Engineer: The site on the antidote protein HigA offers greasy methionine, leucine and phenylalanine side chains alongside charged ones. How does a nanobody cover such a surface without burying an unpaired charge?

The target sequence is MKNLEALHPGMVLKTMFLEPLKLSVYRVAKDIHVPQTRLSQIIAGERAITPDTALRLSKYFGLEEIFWLELQAVYDLAKQKALMKEELDAIQPFQPKNL

The starting nanobody is QVQLVESVGGLVQPGDSLRLSCAASGPGFDDYTMAWFRQVPGKEREFVSHIRPDGETNYADSVEGRFTISRDSAKRTVYLQMNTLAPEDTAAYYCAALRINWRDSGRGRAALSWGQGTLVTVSS

Predicted structure:
């Protein structure tokens, strides 16, 4: 099974940016002007990336502004779908009158 | 946009070696950081290794000294040589590509792409 949408954006931040670039959580938090605990929790998968944090990280790393929010939304949707699959399957799509 | 195709994995015994490859299609291979991740069912996906465009490599502690990542620009391919395999290395292995356009910060974009994954099983 391949469920790449379930990857928490904090793992991407840690393994594709911080570790390869040898950046500490302390250094990044200082440079983007957020509390260190915010980034630590994101990397641990305990905290979502909000629009505020996403904009700061995208600016810092030279990424498109939407980058982190797309990762977060994909993760959130994958997690939520797993929790409510049966409920979603019970919803019938709206069908306009047989037009 | 890059498409990634991993080689077929395999079933091996402890102590064996196996080489995975990941072919990238699309332009700009030399601008990507290429990486390998792995996932054991029921666990989080974990970082294995990456290789940056300048050739610098990094490894998770659990595989350092046993695994080697490399890239071949002519073949547009990244490799993972896995030596001294142990049952703990059993996982689905995923190739990933991250493109960072540092010089184009206003229009630059990172494209994060994943392969479909390939199963490596190390029997006990």

Analyst: We can follow it through mutations, numbering each chain sequentially rather than by an antibody scheme. All structures and binding effects here are computed, not measured. The starting nanobody has no reliably predicted pose.

Engineer: Is binding worse or better with the R109H and L112I variant?

Analyst: Most likely neither, by prediction. These CDR3 mutations remove a positive charge and shift a hydrophobic branch, but the pose remains uncertain, so contacts explain nothing. The starting design stays the current lead.

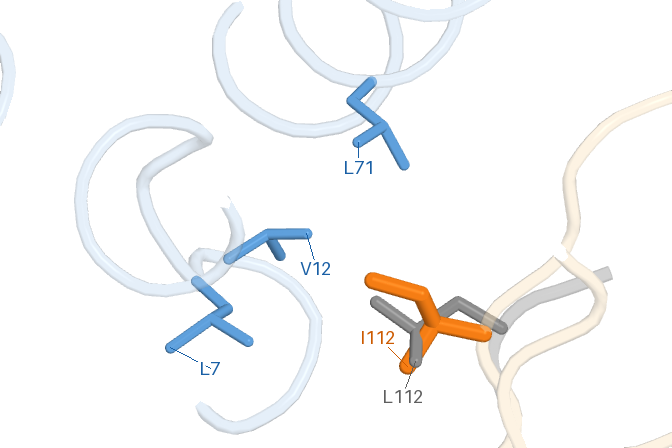
L112I near target Leu7, Val12 and Leu71, with the old binder laid onto the new pose and, as in all close-ups, old side chains gray, new ones orange and target residues blue. Only one of the repeated predictions is pictured each time, with dashes for its possible hydrogen bonds; the text follows the consensus of the predictions, so the two can differ.

Engineer: What happens when the binder carries G108A?

Analyst: Predicted binding stays about level. Alanine adds a methyl group to CDR3 and only grazes target Gly62. It is not kept.

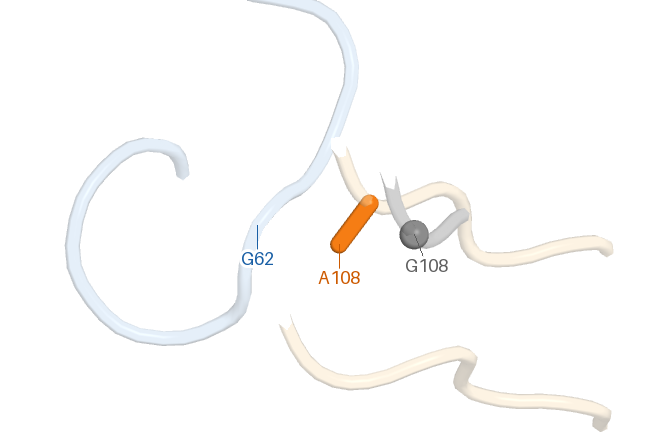
G108A beside target Gly62, with the old binder laid onto the new pose.

Engineer: Do D30S and A110M cost us anything?

Analyst: No, the pair gains predicted binding and becomes the current lead. A pose emerges in which CDR3's Met110 nestles against target Phe17, Leu21, Phe61 and Leu63, with a backbone-to-backbone hydrogen bond to Gly62. A long, flexible, nonpolar side chain plausibly suits that patch. Ser30 in CDR1 makes no lasting contact, though neither mutation is tested alone.

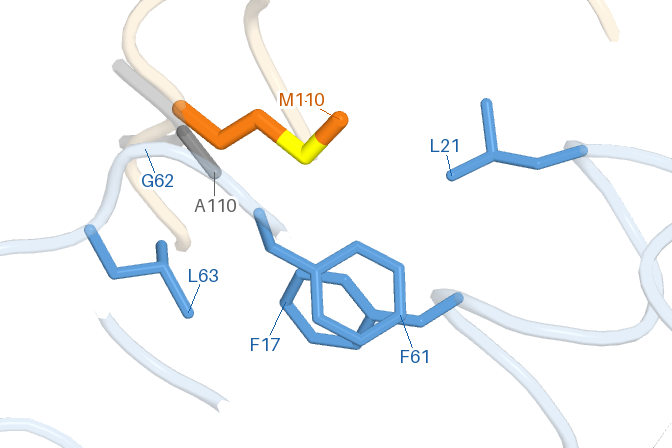
A110M among target Phe17, Leu21, Phe61, Gly62 and Leu63, with the old binder laid onto the new pose.

Engineer: Does T33K make binding worse or better?

Analyst: Much worse, the prediction says, so it is dropped. Thr33 in CDR1 rests on target Pro20, while the lysine variant has no dependable pose. A proline ring offers nothing to neutralize a positive charge, which may be the trouble.

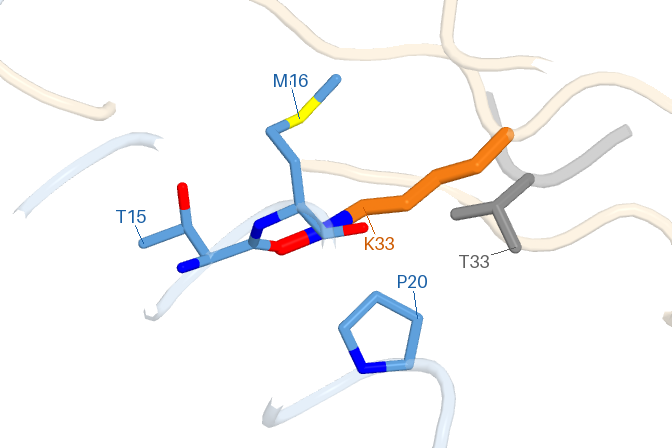
T33K near target Thr15, Met16 and Pro20.

Engineer: What happens with R52Y and G108P?

Analyst: Predicted binding improves, making this the current lead. In CDR2, Arg52 lies against target Pro20 and Lys22 and hydrogen-bonds to the Pro20 backbone. Tyr52 bonds to the Glu19 backbone instead and covers all three residues, perhaps also relieving repulsion from Lys22. Pro108, like the glycine, just brushes target Phe61 and Gly62, but may stiffen CDR3. Either mutation could be responsible.

Elsewhere, binder His50 gains contact with target Thr15, and binder Asp54 forms a salt bridge with Lys22. Binder Asn58 loses its hydrogen bond to Glu19, and Met110 its contact with Leu63.

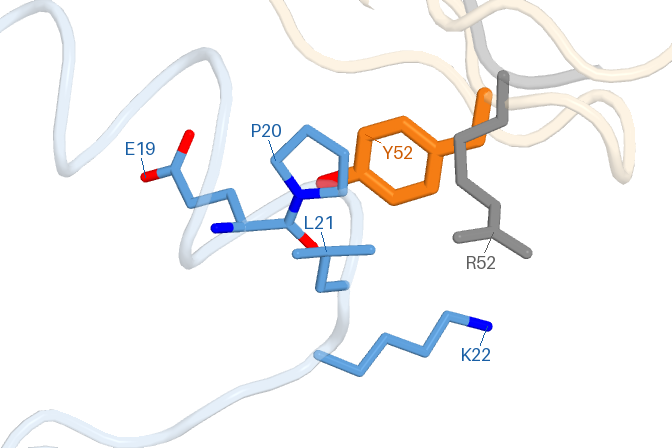
R52Y beside target Glu19, Pro20, Leu21 and Lys22.

Engineer: Is there a cost to L98V with I100L?

Analyst: Yes, a large loss of predicted binding, so neither is kept. Within CDR3, Val98 meets target Met16 and Phe17 as leucine does, and Leu100 presses on Pro20 and Leu21, where isoleucine only skims Leu21. Binder Gly115 gains a backbone hydrogen bond to target Asn3, while the binder's Asp54 bridge to Lys22 disappears. The shorter valine may fit less snugly, but these contacts hardly explain so large a drop.

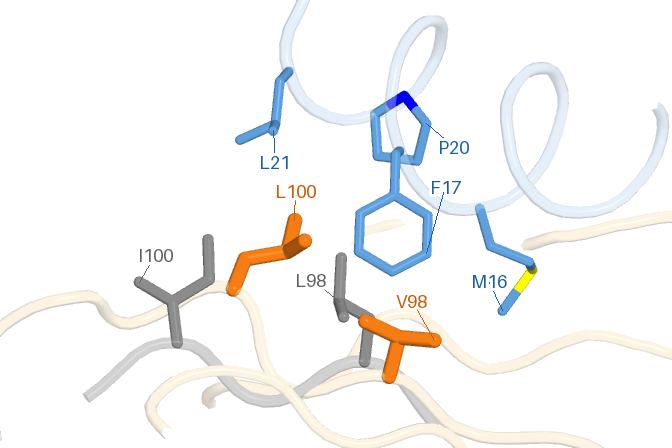
L98V and I100L with target Met16, Phe17, Pro20 and Leu21.

Engineer: Is the E56W and I100L variant worse or better?

Analyst: Far worse in predicted binding, and it is set aside. Glu56 in CDR2 forms a salt bridge with target Lys22, which the neutral tryptophan hardly reaches. Binder Tyr52 and Asp54 lose Lys22 too, and Leu100's firmer contact with target Leu21 does not compensate. Lost charge pairing is a plausible cause, but I100L appears in both this variant and the previous one and may contribute.

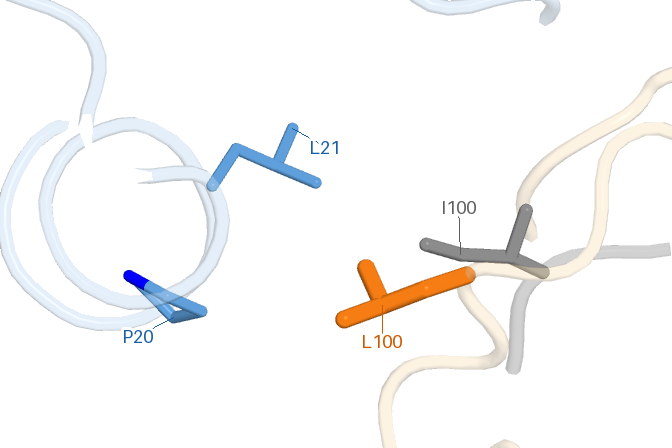
I100L beside target Pro20 and Leu21.

Engineer: What happens when the binder carries A97F?

Analyst: Modelled binding deteriorates sharply, and the current lead stands. Ala97, at the base of CDR3, lightly touches target Met16, and with phenylalanine no credible pose remains. The ring may crowd the nanobody's own structure.

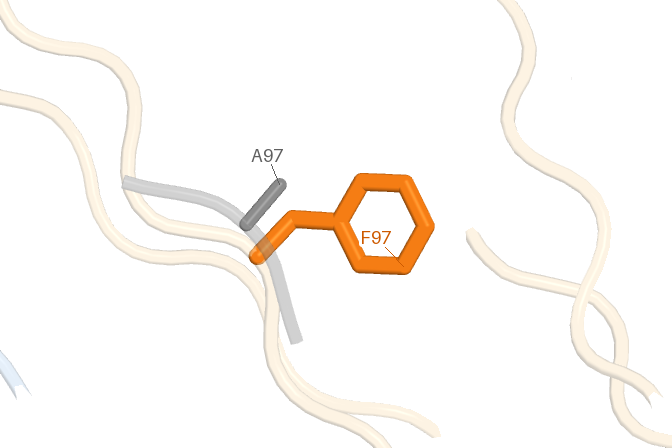
A97F, with no target residue close enough to be drawn.

Engineer: Do T33Y and Y52H cost us anything?

Analyst: Yes, predicted binding falls, so both are dropped. Tyr33 sits on target Pro20 as threonine does, so a large neutral residue can keep that contact. His52, however, only grazes Pro20, giving up tyrosine's contacts with Glu19 and Lys22 and its hydrogen bond. Binder His50 also leaves target Thr15, and binder Asp54 leaves Lys22. Histidine's shorter reach looks the likelier cause, though it is not isolated.

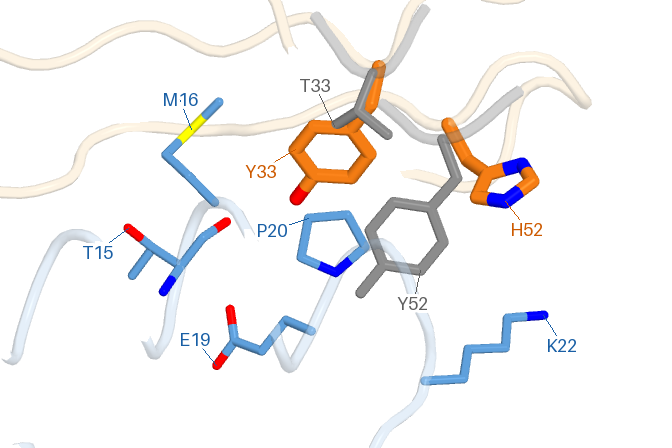
T33Y and Y52H with target Thr15, Met16, Glu19, Pro20 and Lys22.

Engineer: Does E56S alone make binding worse or better?

Analyst: Much worse, as computed, and Glu56 stays. Serine is too short and uncharged to reproduce the salt bridge with target Lys22, and the pose becomes uncertain. As a single mutation, this is better evidence than the tryptophan variant that the acid matters.

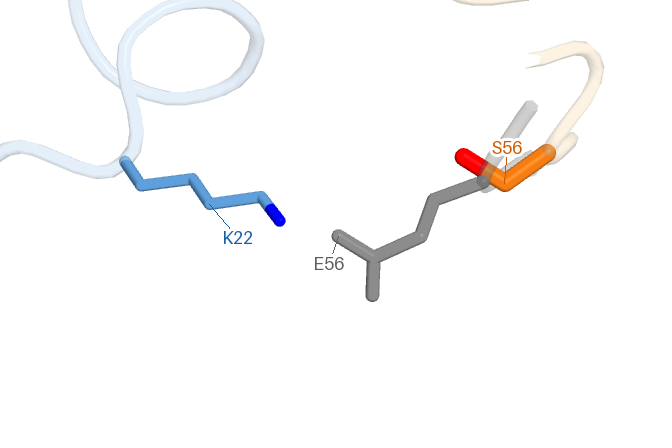
E56S near target Lys22.

Engineer: What happens with A111I and L112H?

Analyst: Predicted binding deteriorates greatly, so the current lead is unchanged. In CDR3, Ala111 skims target Leu63, and Leu112 lies against Met16 and Phe67. The variant takes a different pose, with Ile111 making no consistent contact and His112 on target Leu4. Polar histidine may suit leucine's greasy seat poorly, though the bulkier Ile111 could also dislodge the loop.

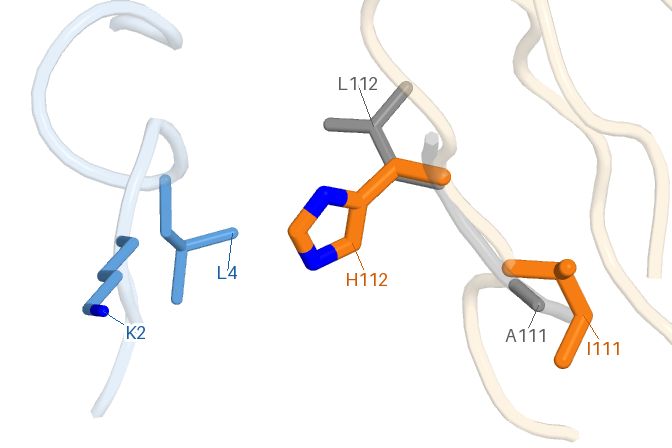
L112H and A111I with target Lys2 and Leu4, the old binder laid onto the new pose.

Engineer: Does T33V cost us anything?

Analyst: No, it gains predicted binding and becomes the current lead. Both residues rest on target Pro20, so the contacts show no difference. Valine keeps threonine's shape but replaces its hydroxyl with a methyl, which presumably suits the nonpolar ring better.

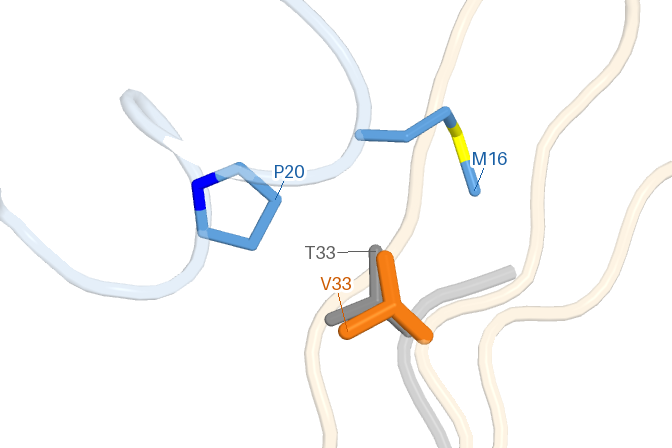
T33V beside target Met16 and Pro20.

Engineer: Is binding worse or better with L98P and R109F?

Analyst: Far worse, by prediction, and neither is kept. Binder Leu98 lies on target Met16 and Phe17, while Arg109 only brushes Gly62. The variant has no trustworthy pose. Proline removes leucine's reach and a backbone hydrogen-bond donor, making it the stronger suspect, but Phe109 may share the blame.

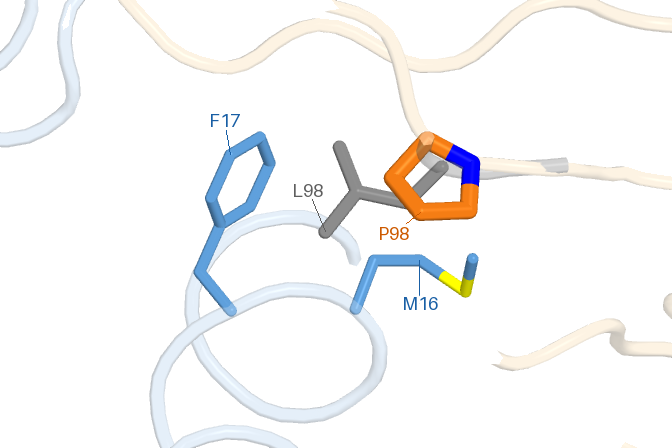
L98P near target Met16 and Phe17, with the variant laid onto the earlier design's pose.

Engineer: What happens when the binder carries A97P?

Analyst: Predicted binding deteriorates steeply, and Ala97 stays. Its faint contact with target Met16 seems too little to explain why the pose again becomes uncertain. Proline may distort the strand entering CDR3. Taken with phenylalanine, this suggests a structural role for alanine.

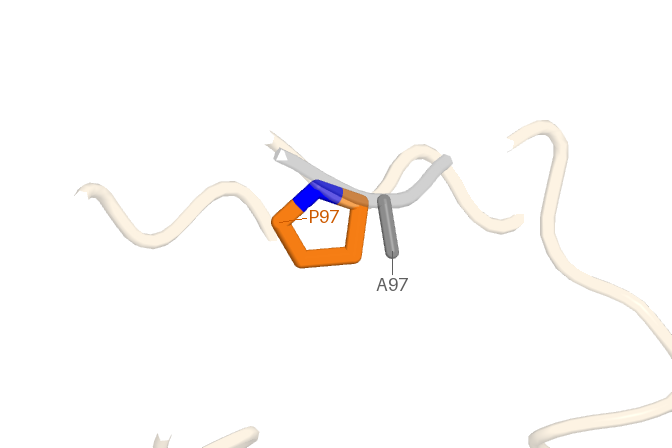
A97P, with no target residue close enough to be drawn.

Engineer: Is there a cost to V33R with R109K?

Analyst: Yes, much predicted binding is lost, along with any reliable pose, so both are dropped. R109K preserves the charge at a binder position that only grazes target Gly62. V33R puts a positive charge where valine meets target Pro20. The earlier lysine result points toward Arg33, without proving it.

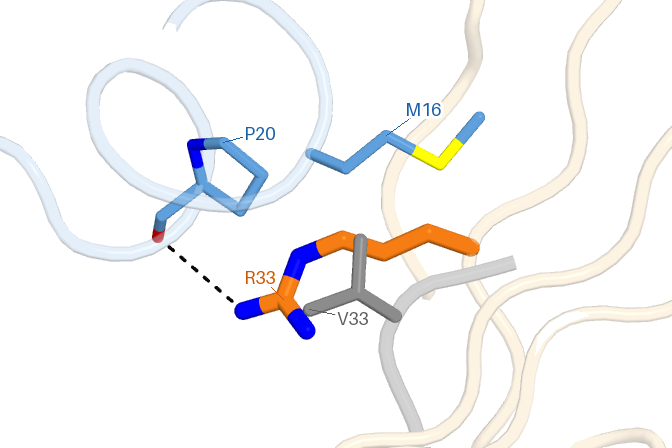
V33R near target Met16 and Pro20.

Engineer: Is the Y52F and M110Y variant worse or better?

Analyst: Worse in predicted binding, and it is not kept. Phe52 still covers target Glu19, Pro20 and Lys22 but lacks the hydroxyl, and the hydrogen bond goes. Tyr110 retains target Phe17, Leu21 and Phe61 but loses Leu63 and the Gly62 backbone bond, perhaps because a rigid ring adapts less well than methionine. Binder Phe37 gains contact with target Leu7, while binder His50 loses Pro20. Either mutation could account for the decline.

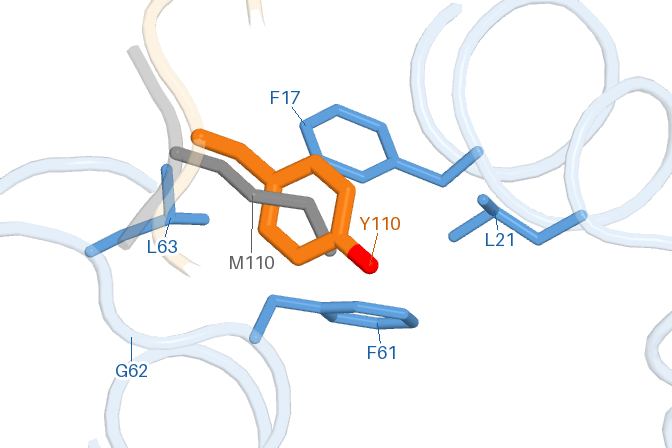
M110Y among target Phe17, Leu21, Phe61, Gly62 and Leu63.

Engineer: Which design is best overall?

Analyst: The one carrying D30S, T33V, R52Y, G108P and A110M. Its predicted binding is far better than the start's, with moderate confidence in the interface.

Its sequence is QVQLVESVGGLVQPGDSLRLSCAASGPGFSDYVMAWFRQVPGKEREFVSHIYPDGETNYADSVEGRFTISRDSAKRTVYLQMNTLAPEDTAAYYCAALRINWRDSGRPRMALSWGQGTLVTVSS

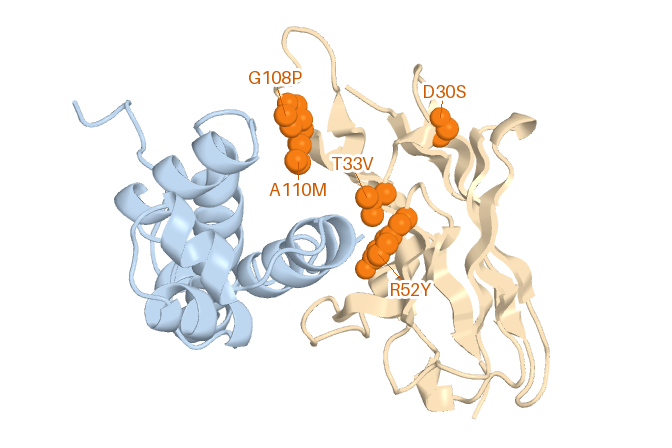
The whole final complex, with the target pale blue, the binder pale orange and side chains that differ from the start as orange spheres.

Engineer: What does this target want from a binder?

Analyst: The predictions favor a hydrophobic center with polar anchors beside it. In CDR3, that means flexible Met110 on the target's Phe17, Leu21, Phe61 and Leu63 patch, with Leu98 and Leu112 around target Met16. Small, nonpolar Val33 suits target Pro20. In CDR2, Tyr52 and His50 hydrogen-bond to the target backbone at Glu19 and Thr15, and acidic Glu56 pairs with target Lys22.

The framework also contributes, though untested by mutation. Binder Phe37 meets target Met11 and Met16, Phe47 meets Thr15, Arg45 and Trp114 meet Leu7, and Glu44 hydrogen-bonds to Tyr75.

In the binder, the predictions argue most clearly against positive charge at 33, losing the acid at 56, and bulk or proline at 97. Changes at 98, 100, 111 and 112, or away from Tyr52 and Met110, also warrant caution, although that evidence comes only from paired mutations.